Client: Which surface of the target does this minibinder cover?

Consultant: The target is a UspA domain-containing protein from Actinomycetes, and the 71-residue binder covers its last strand, a nearby helix and the loop leading into that helix. All structures and binding outcomes here are computed, with nothing measured at the bench.

Client: The target sequence is: MSVVVAHQASSIGHVALQEAAKEANLRQTTMAVIHVAEGVDLDVIEAHKAGLSDEIAKVLAEVDQDSVEWTLQVTTGDDVAEAIFDAFADTDVELLVIGARRRSPVGKLILGSVTQTIILNADVPVLVVKD

The starting binder, our first parent sequence, is: SAARRDAEADARDFLEQLLARQPPKLSEPKNPARIIDRDGNTIIELYLLEGMTKEELSRYGEDYIARLAAQ

Modelled complex:
């Protein structure tokens, strides 16, 4: 069983990583990080994968979760929610963690279509993180 | 801002956005979705049940929001 987190390169995405790692620690399990590279060549993203791994390690250390075992998968797809579901299709998933997309200028919480699709279509529990 | 008001507003934004989507095909039991703030406080927790209609989801969500407002 694993905790899966859909990573976003944003402050909310970093909070989602930290909360997913805390959940994995509490559950005594591993964390699988999925990063969907929107609009870029996967070859370019593979060249940057080490940098993403270093950033994840730093983000986890900030909340003392650096002992959690984790993996990083970088993928791409026209439909981000589908790419996320495909990335863990053969994984035994206990919890899926994803951040809200952002807040509007007036503070309205915006989930985004990816998060909405995941909540409504996932067959595992979903934890949505906000800032 | 007042933590109770912010939580209620976030819960309404969450519910409205889910209700604006087409109902999911609920051929299997769905699990709860939770929203937390950066301190880990749960804002809303929904249990999506097999066969739940938009009307049922709306009623469940409004009951939850009413409980937040009463705190």
């Amino acid at each position: 069983m694993s905790v899966v987190v859909a990573h976003q390169a944003s402050s909310i995405g970093h909070v989602a990583l930290q909360e997913a790692a805390k959940e994995a620690n509490l559950r005594q399990t591993t964390m699988a990080v999925i990063h969907v590279a929107e609009g870029v060549d996967l070859d370019v993203i593979e060249a940057h994968k080490a940098g993403l791994s270093d950033e994840i390690a730093k983000v986890l250390a900030e909340v003392d979760q650096d002992s959690v075992e984790w993996t990083l998968q970088v993928t791409t797809g026209d439909d981000v929610a589908e790419a996320i579901f495909d990335a863990f299709a053969d994984t035994d998933v206990e919890l899926l963690v994803i951040g809200a997309r952002r807040r509007s200028p007036v503070g309205k919480l915006i989930l985004g279509s990816v998060t909405q699709t995941i909540i409504l279509n996932a067959d595992v529990p979903v934890l949505v993180v906000k800032d | 801002s007042a933590a109770r008001r912010d939580a209620e507003a976030d819960a309404r934004d969450f519910l409205e956005q889910l209700l604006a989507r087409q109902p999911p095909k609920l051929s299997e039991p769905k699990n709860p979705a939770r929203i937390i703030d950066r301190d880990g406080n749960t804002i809303i927790e929904l249990y999506l049940l097999e066969g739940m209609t938009k009307e049922e989801l709306s009623r469940y969500g409004e009951d939850y929001i009413a409980r937040l407002a009463a705190q």

Suppose the binder takes p.Lys30Ser + p.Ile35Phe. What happens to binding?

Consultant: Predicted binding decreases. In the parent sequence, Lys30 hydrogen-bonds to the target backbone at Asn121 and Ala122, while Ile35, on the binder's first strand, rests against target Val128 and Lys130. The candidate cannot be placed reliably, so neither swap can be singled out.

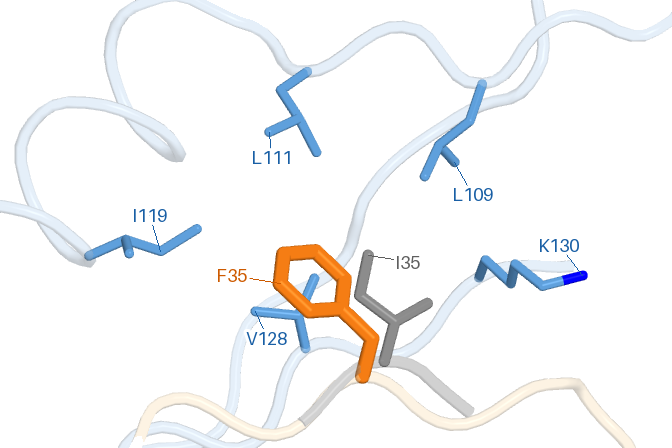
The p.Ile35Phe swap near target Val128 and Lys130, with the old side chain gray, the new one orange and target residues blue. Each close-up shows one of several predicted models, with close polar atoms joined by dashes; the text goes by what most predictions agree on, which may be fewer bonds.

Client: Would p.Asp13Glu + p.Phe14Trp be a gain or a loss?

Consultant: A predicted loss. On the binder's first helix, Asp13 pairs with target Lys108 and bonds to the Leu109 backbone, and Phe14 lies against target Leu111 and Ile119. Both swaps keep the chemistry but add size, so crowding is possible, though there is no dependable model of the complex to show it.

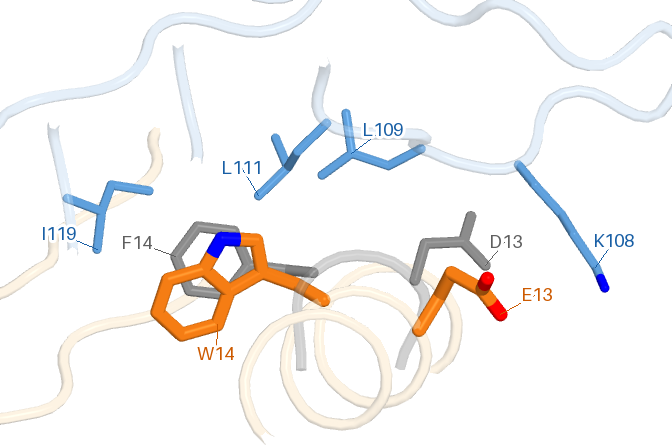
The p.Asp13Glu + p.Phe14Trp swaps beside target Lys108, Leu109, Leu111 and Ile119.

Client: Does p.Asp13Arg + p.Arg34Lys make this a better binder?

Consultant: No, a worse one is predicted, with its placement unresolved. Arginine at binder position 13 would face target Lys108 with a like charge, which may hurt. Binder Arg34 touches target Leu127 and pairs with Val126 and Val128 through backbone hydrogen bonds, which lysine could in principle keep.

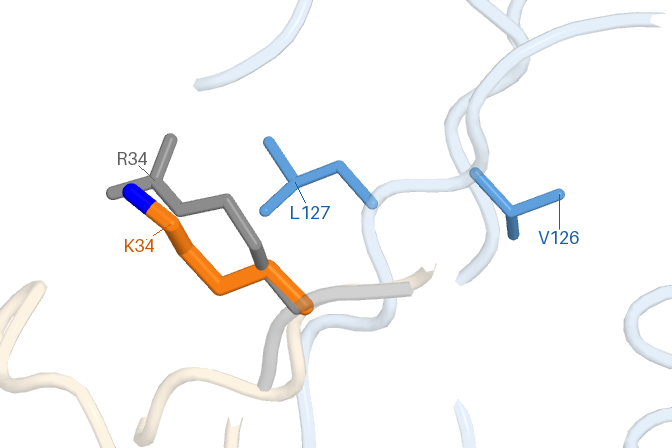
The p.Arg34Lys swap beside target Val126 and Leu127.

Client: Does p.Asn31Asp + p.Tyr60Gln weaken binding?

Consultant: No, modelled binding looks unaffected. Binder loop residue 31 leans on target Pro125 as either amide or acid, and position 60, on the second helix, makes no lasting target contact either way. The parent sequence stays.

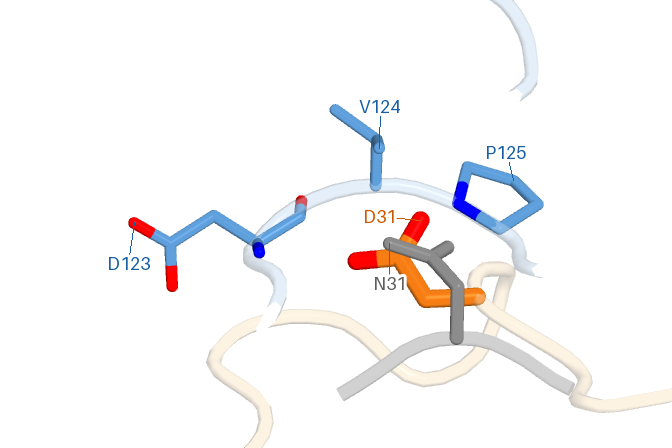
The p.Asn31Asp swap near target Asp123, Val124 and Pro125.

Client: Would p.Arg21Val + p.Asp37Tyr strengthen the binder's grip?

Consultant: No, it is expected to weaken it. Binder Arg21 reaches the target helix, hydrogen-bonding to Thr117 and the Ser113 backbone and lying along Gln116 and Leu120. Binder Asp37 only grazes target Lys130. Valine lacks arginine's reach and polar tip, a plausible cause, although the candidate's own contacts are uncertain.

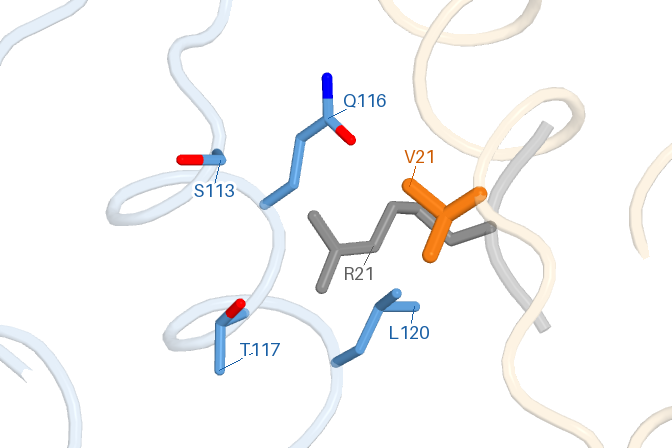
The p.Arg21Val swap facing target Ser113, Gln116, Thr117 and Leu120.

Client: Is p.Phe14Asn + p.Asp37Met worth it?

Consultant: Probably not; binding is predicted to fall. No trustworthy bound arrangement emerges, but a small polar asparagine would presumably cover target Leu111 and Ile119 less well than phenylalanine. The swap at the binder's peripheral Asp37 may also contribute.

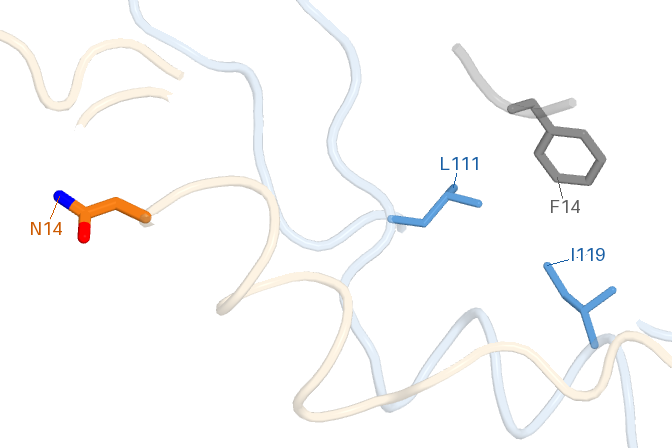
The p.Phe14Asn swap, laid onto the parent sequence's pose, with target Leu111 and Ile119.

Client: What happens to binding with p.Asp10Gln + p.Gln17Ser?

Consultant: It decreases in the prediction. Binder Asp10 forms salt bridges with target Arg103 and Lys130, and binder Gln17 hydrogen-bonds to the target loop's backbone at Leu109 and Leu111. Removing the charge and shortening the amide side chain could loosen both attachments, though the candidate's position is too uncertain to check.

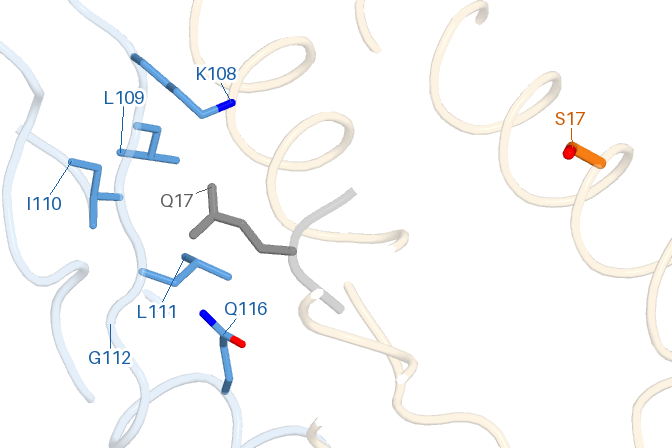
The p.Gln17Ser swap, overlaid on the parent sequence's pose, by target Leu109, Ile110 and Leu111.

Client: Would p.Leu18Ile + p.Gln22Ala be a gain or a loss?

Consultant: A large predicted gain. On the binder's first helix, Ile18 keeps leucine's contacts with target Gln116, Ile119 and Leu120 and adds Leu111. Just past that helix, Ala22 settles against target Leu120, which glutamine only brushes, and binder Arg21 gains a hydrogen bond to target Gln116. A closer nonpolar fit may explain it, with the credit going to the pair. This becomes the parent sequence.

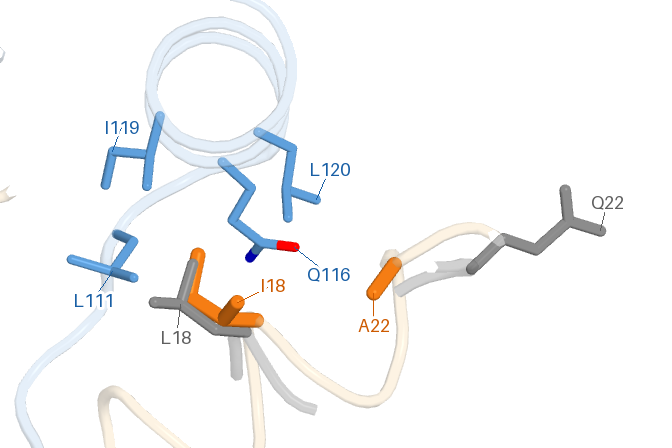
The p.Leu18Ile + p.Gln22Ala swaps with target Leu111, Gln116, Ile119 and Leu120.

Client: Does p.Asn31Ala + p.Leu48Phe make it a better binder?

Consultant: Yes, a far better one by prediction. Binder Ala31 touches target Val124 as well as the Pro125 that asparagine meets. In another binder loop, Phe48 sits on target Ile119 as leucine does. A small residue and a broad ring may each fit more snugly, but the modest contact changes hardly explain so large an effect. Both swaps carry forward.

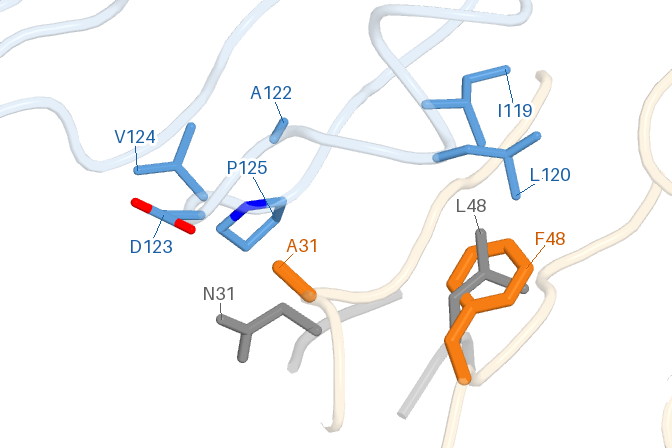
The p.Asn31Ala + p.Leu48Phe swaps with target Ile119, Leu120, Val124 and Pro125.

Client: Does p.Ile18Leu + p.Ile35Leu weaken binding?

Consultant: No, computed binding is about the same. Binder residue 18 keeps target Leu111 and Ile119 and trades Leu120 for Gln116. Binder residue 35 keeps target Leu109 and Val128 but leaves Lys130. Either isomer seems acceptable here, which cautions against crediting Ile18 alone for the earlier gain. The parent sequence is unchanged.

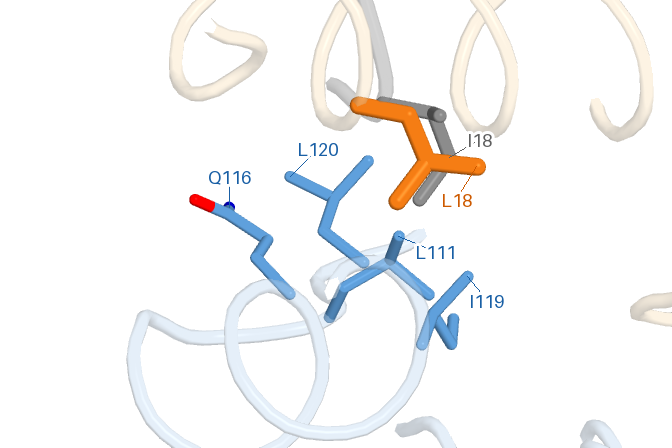
The p.Ile18Leu swap among target Leu111, Gln116, Ile119 and Leu120.

Client: Would p.Asp6Glu + p.Tyr60Gln strengthen the grip?

Consultant: Yes, it strengthens predicted binding. Asp6, early in the binder's first helix, has no steady partner, whereas the longer glutamate forms salt bridges with target Arg102 and Lys130. Elsewhere, binder Lys30 gains a salt bridge to target Asp123, and binder Ala31 a backbone bond to target Ala122. Position 60 still has no lasting contact and its swap appears in an earlier neutral pair, so Glu6 is the likelier cause. Both join the parent sequence.

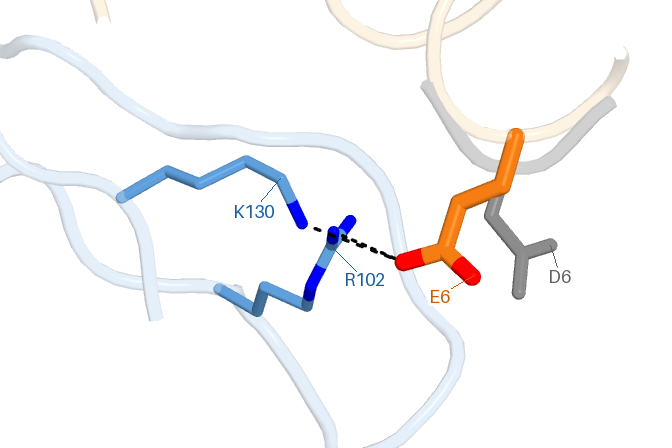
The p.Asp6Glu swap near target Arg102 and Lys130.

Client: How about p.Ile35Met + p.Ile36Leu? Worth it?

Consultant: Not for binding; no change is expected. Binder Met35 adds target Leu109 to Val128 and Lys130. Binder Leu36 keeps target Leu127 and the backbone bond to Val128, but loses Glu19, Val129 and the backbone bond to Lys130. Gains and losses along the strand may cancel, and neither swap is kept.

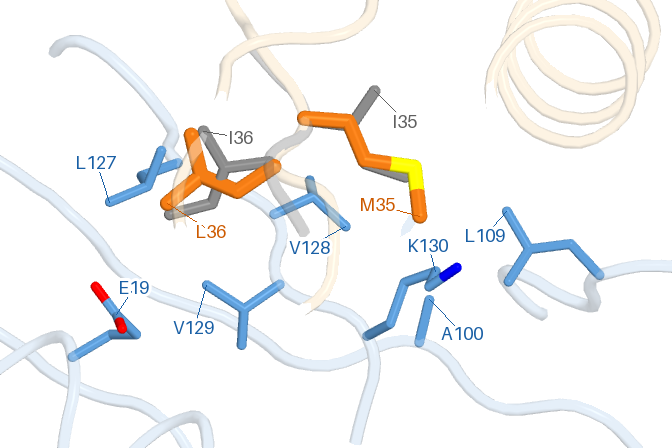
The p.Ile35Met + p.Ile36Leu swaps with target Glu19, Leu109 and Leu127 through Lys130.

Client: If p.Glu16Asp + p.Ile18Glu goes in, what happens?

Consultant: Predicted binding drops sharply. The shorter binder Asp16 loses the salt bridge to target Lys108. Binder Glu18 retains target Ile119 but gives up Leu111 and Leu120, and binder Arg21 also slips off that Leu120. Putting a charge on a nonpolar patch is probably costly, on top of the broken ion pair.

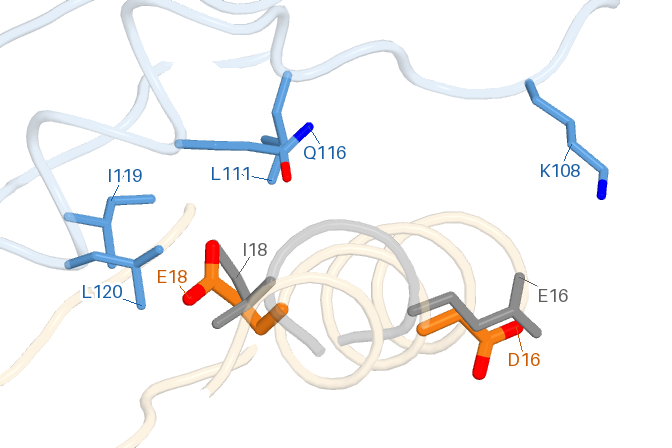
The p.Glu16Asp + p.Ile18Glu swaps with target Lys108, Leu111, Ile119 and Leu120.

Client: Is p.Asp13Glu + p.Phe14Arg a gain or a loss?

Consultant: A large computed loss. Binder Phe14 spans target Leu111, Ile119 and Val128, while arginine meets only the loop residues Leu109 and Leu111. Binder Glu13 gains a salt bridge with target Lys108 but drops the bond to the Leu109 backbone. Binder Glu6 loses its salt bridges too, and Asp10 its link to target Arg102. The ring may therefore help seat the whole helix.

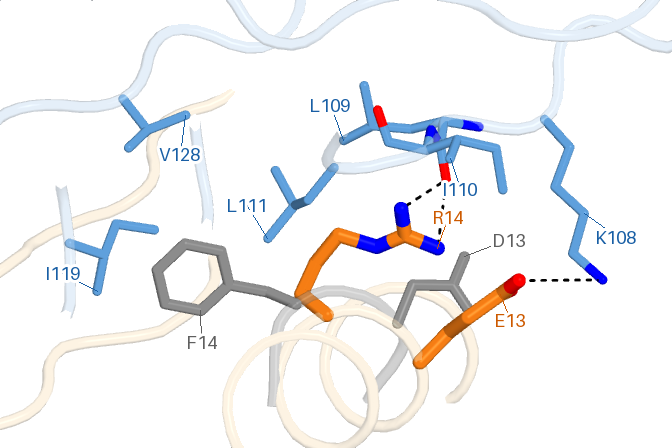
The p.Asp13Glu + p.Phe14Arg swaps with target Lys108, Leu109, Leu111, Ile119 and Val128.

Client: Does p.Lys30Leu + p.Arg38Pro make a better binder?

Consultant: No, it is predicted to be no different. Binder Leu30 stays on target Asn121 and exchanges the Asp123 salt bridge for contact with Leu120. Binder Pro38 gives up target Val15 and the Asp131 salt bridge, resting against Lys130 and Asp131 instead. These loop charges appear replaceable by packing. The parent sequence stands.

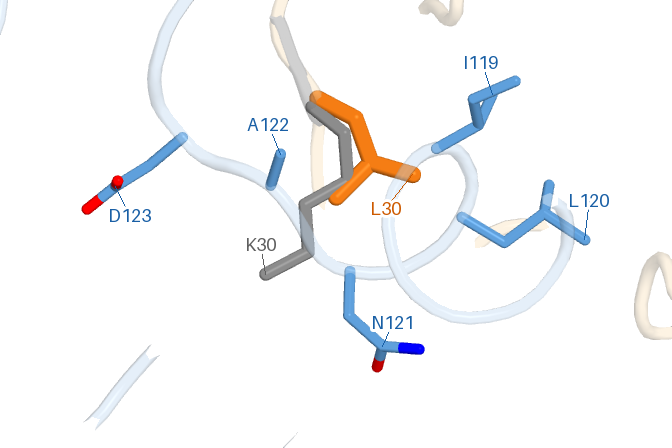
The p.Lys30Leu swap near target Leu120, Asn121 and Asp123.

Client: Does p.Phe14Leu + p.Arg38Ala weaken binding?

Consultant: Yes, in the prediction it does. Binder Leu14 touches target Leu109 and Leu111 but no longer Ile119 or Val128, suggesting that a nonpolar side chain also needs reach here. Binder Ala38 loses the salt bridge to target Asp131 and only skims the surface, so it may share the blame.

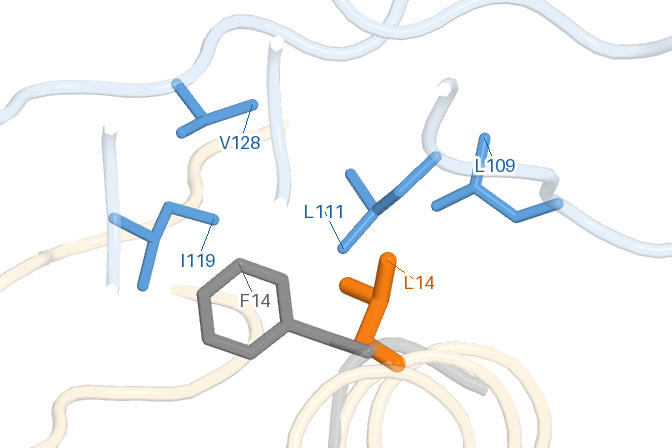
The p.Phe14Leu swap among target Leu109, Leu111, Ile119 and Val128.

Client: Would p.Asp10Leu + p.Phe14Ile tighten the grip?

Consultant: No, the modelled grip weakens. Binder Leu10 still lies against target Leu109 and Lys130 but cannot form aspartate's salt bridges with Arg102 and Lys130, and those of binder Glu6 vanish too. Binder Ile14 meets only target Leu109, leaving the ring's nonpolar partners. Either loss could matter.

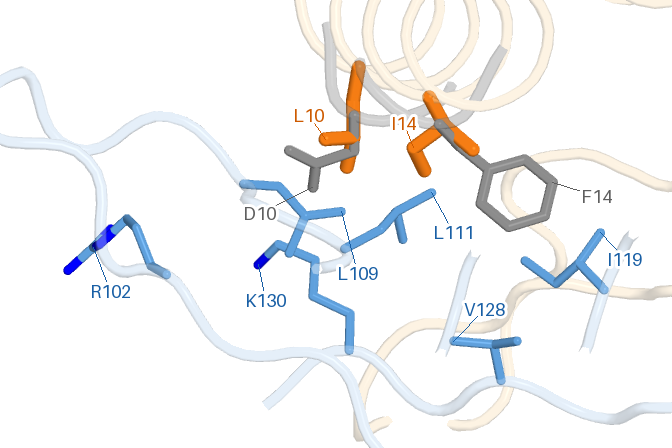
The p.Asp10Leu + p.Phe14Ile swaps with target Arg102, Leu109, Leu111, Ile119 and Lys130.

Client: Is p.Gln17Leu + p.Ile36Trp worth making?

Consultant: Probably not; binding is predicted to fall steeply. Binder Leu17 touches target Ile110 and Leu111, but its side chain cannot hydrogen-bond to the loop backbone as glutamine does. Binder Trp36 keeps target Leu127 and reaches Glu23, while losing Glu19, Val129 and the backbone bond to Lys130. The hold on both loop and strand seems to suffer.

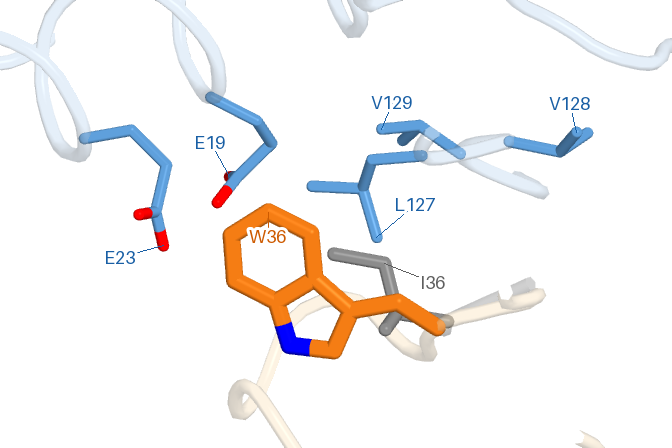
The p.Ile36Trp swap with target Glu19, Glu23, Leu127 and Val129.

Client: Which candidate comes out best overall?

Consultant: The one carrying p.Asp6Glu + p.Leu18Ile + p.Gln22Ala + p.Asn31Ala + p.Leu48Phe + p.Tyr60Gln. Its predicted binding is far better than the start's, and its interface is confidently modelled.

Its sequence is: SAARREAEADARDFLEQILARAPPKLSEPKAPARIIDRDGNTIIELYFLEGMTKEELSRQGEDYIARLAAQ

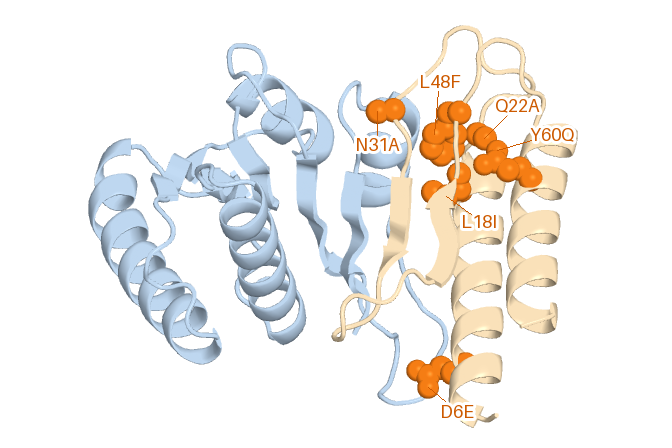
The whole final complex, with the target pale blue, the binder pale orange and side chains that differ from the start as orange spheres.

Client: So what does this target want from a binder?

Consultant: Because the swaps come in pairs, preferences at single positions are inferences. The predictions favor nonpolar cover over target Leu111, Ile119, Leu120 and Val128, supplied by binder Phe14, isoleucine or leucine at 18, Ala22 and Phe48, with a small Ala31 against target Val124 and Pro125.

Around that patch, they favor binder Gln17 bonding to the target loop's backbone and Arg21 reaching the target helix. Acidic binder residues suit the basic rim: Glu6 and Asp10 for target Arg102 and Lys130, and Asp13 and Glu16 for target Lys108. Binder residues 32 to 36 pair backbone to backbone with the target's last strand, with medium-sized nonpolar side chains favored at 35 and 36. Binder positions 30, 38 and 60 look more permissive.

The predictions argue against replacing binder Phe14, putting a charge at 18, stripping the polar groups from 10, 17 or 21, and placing bulky aromatic rings at 35 or 36.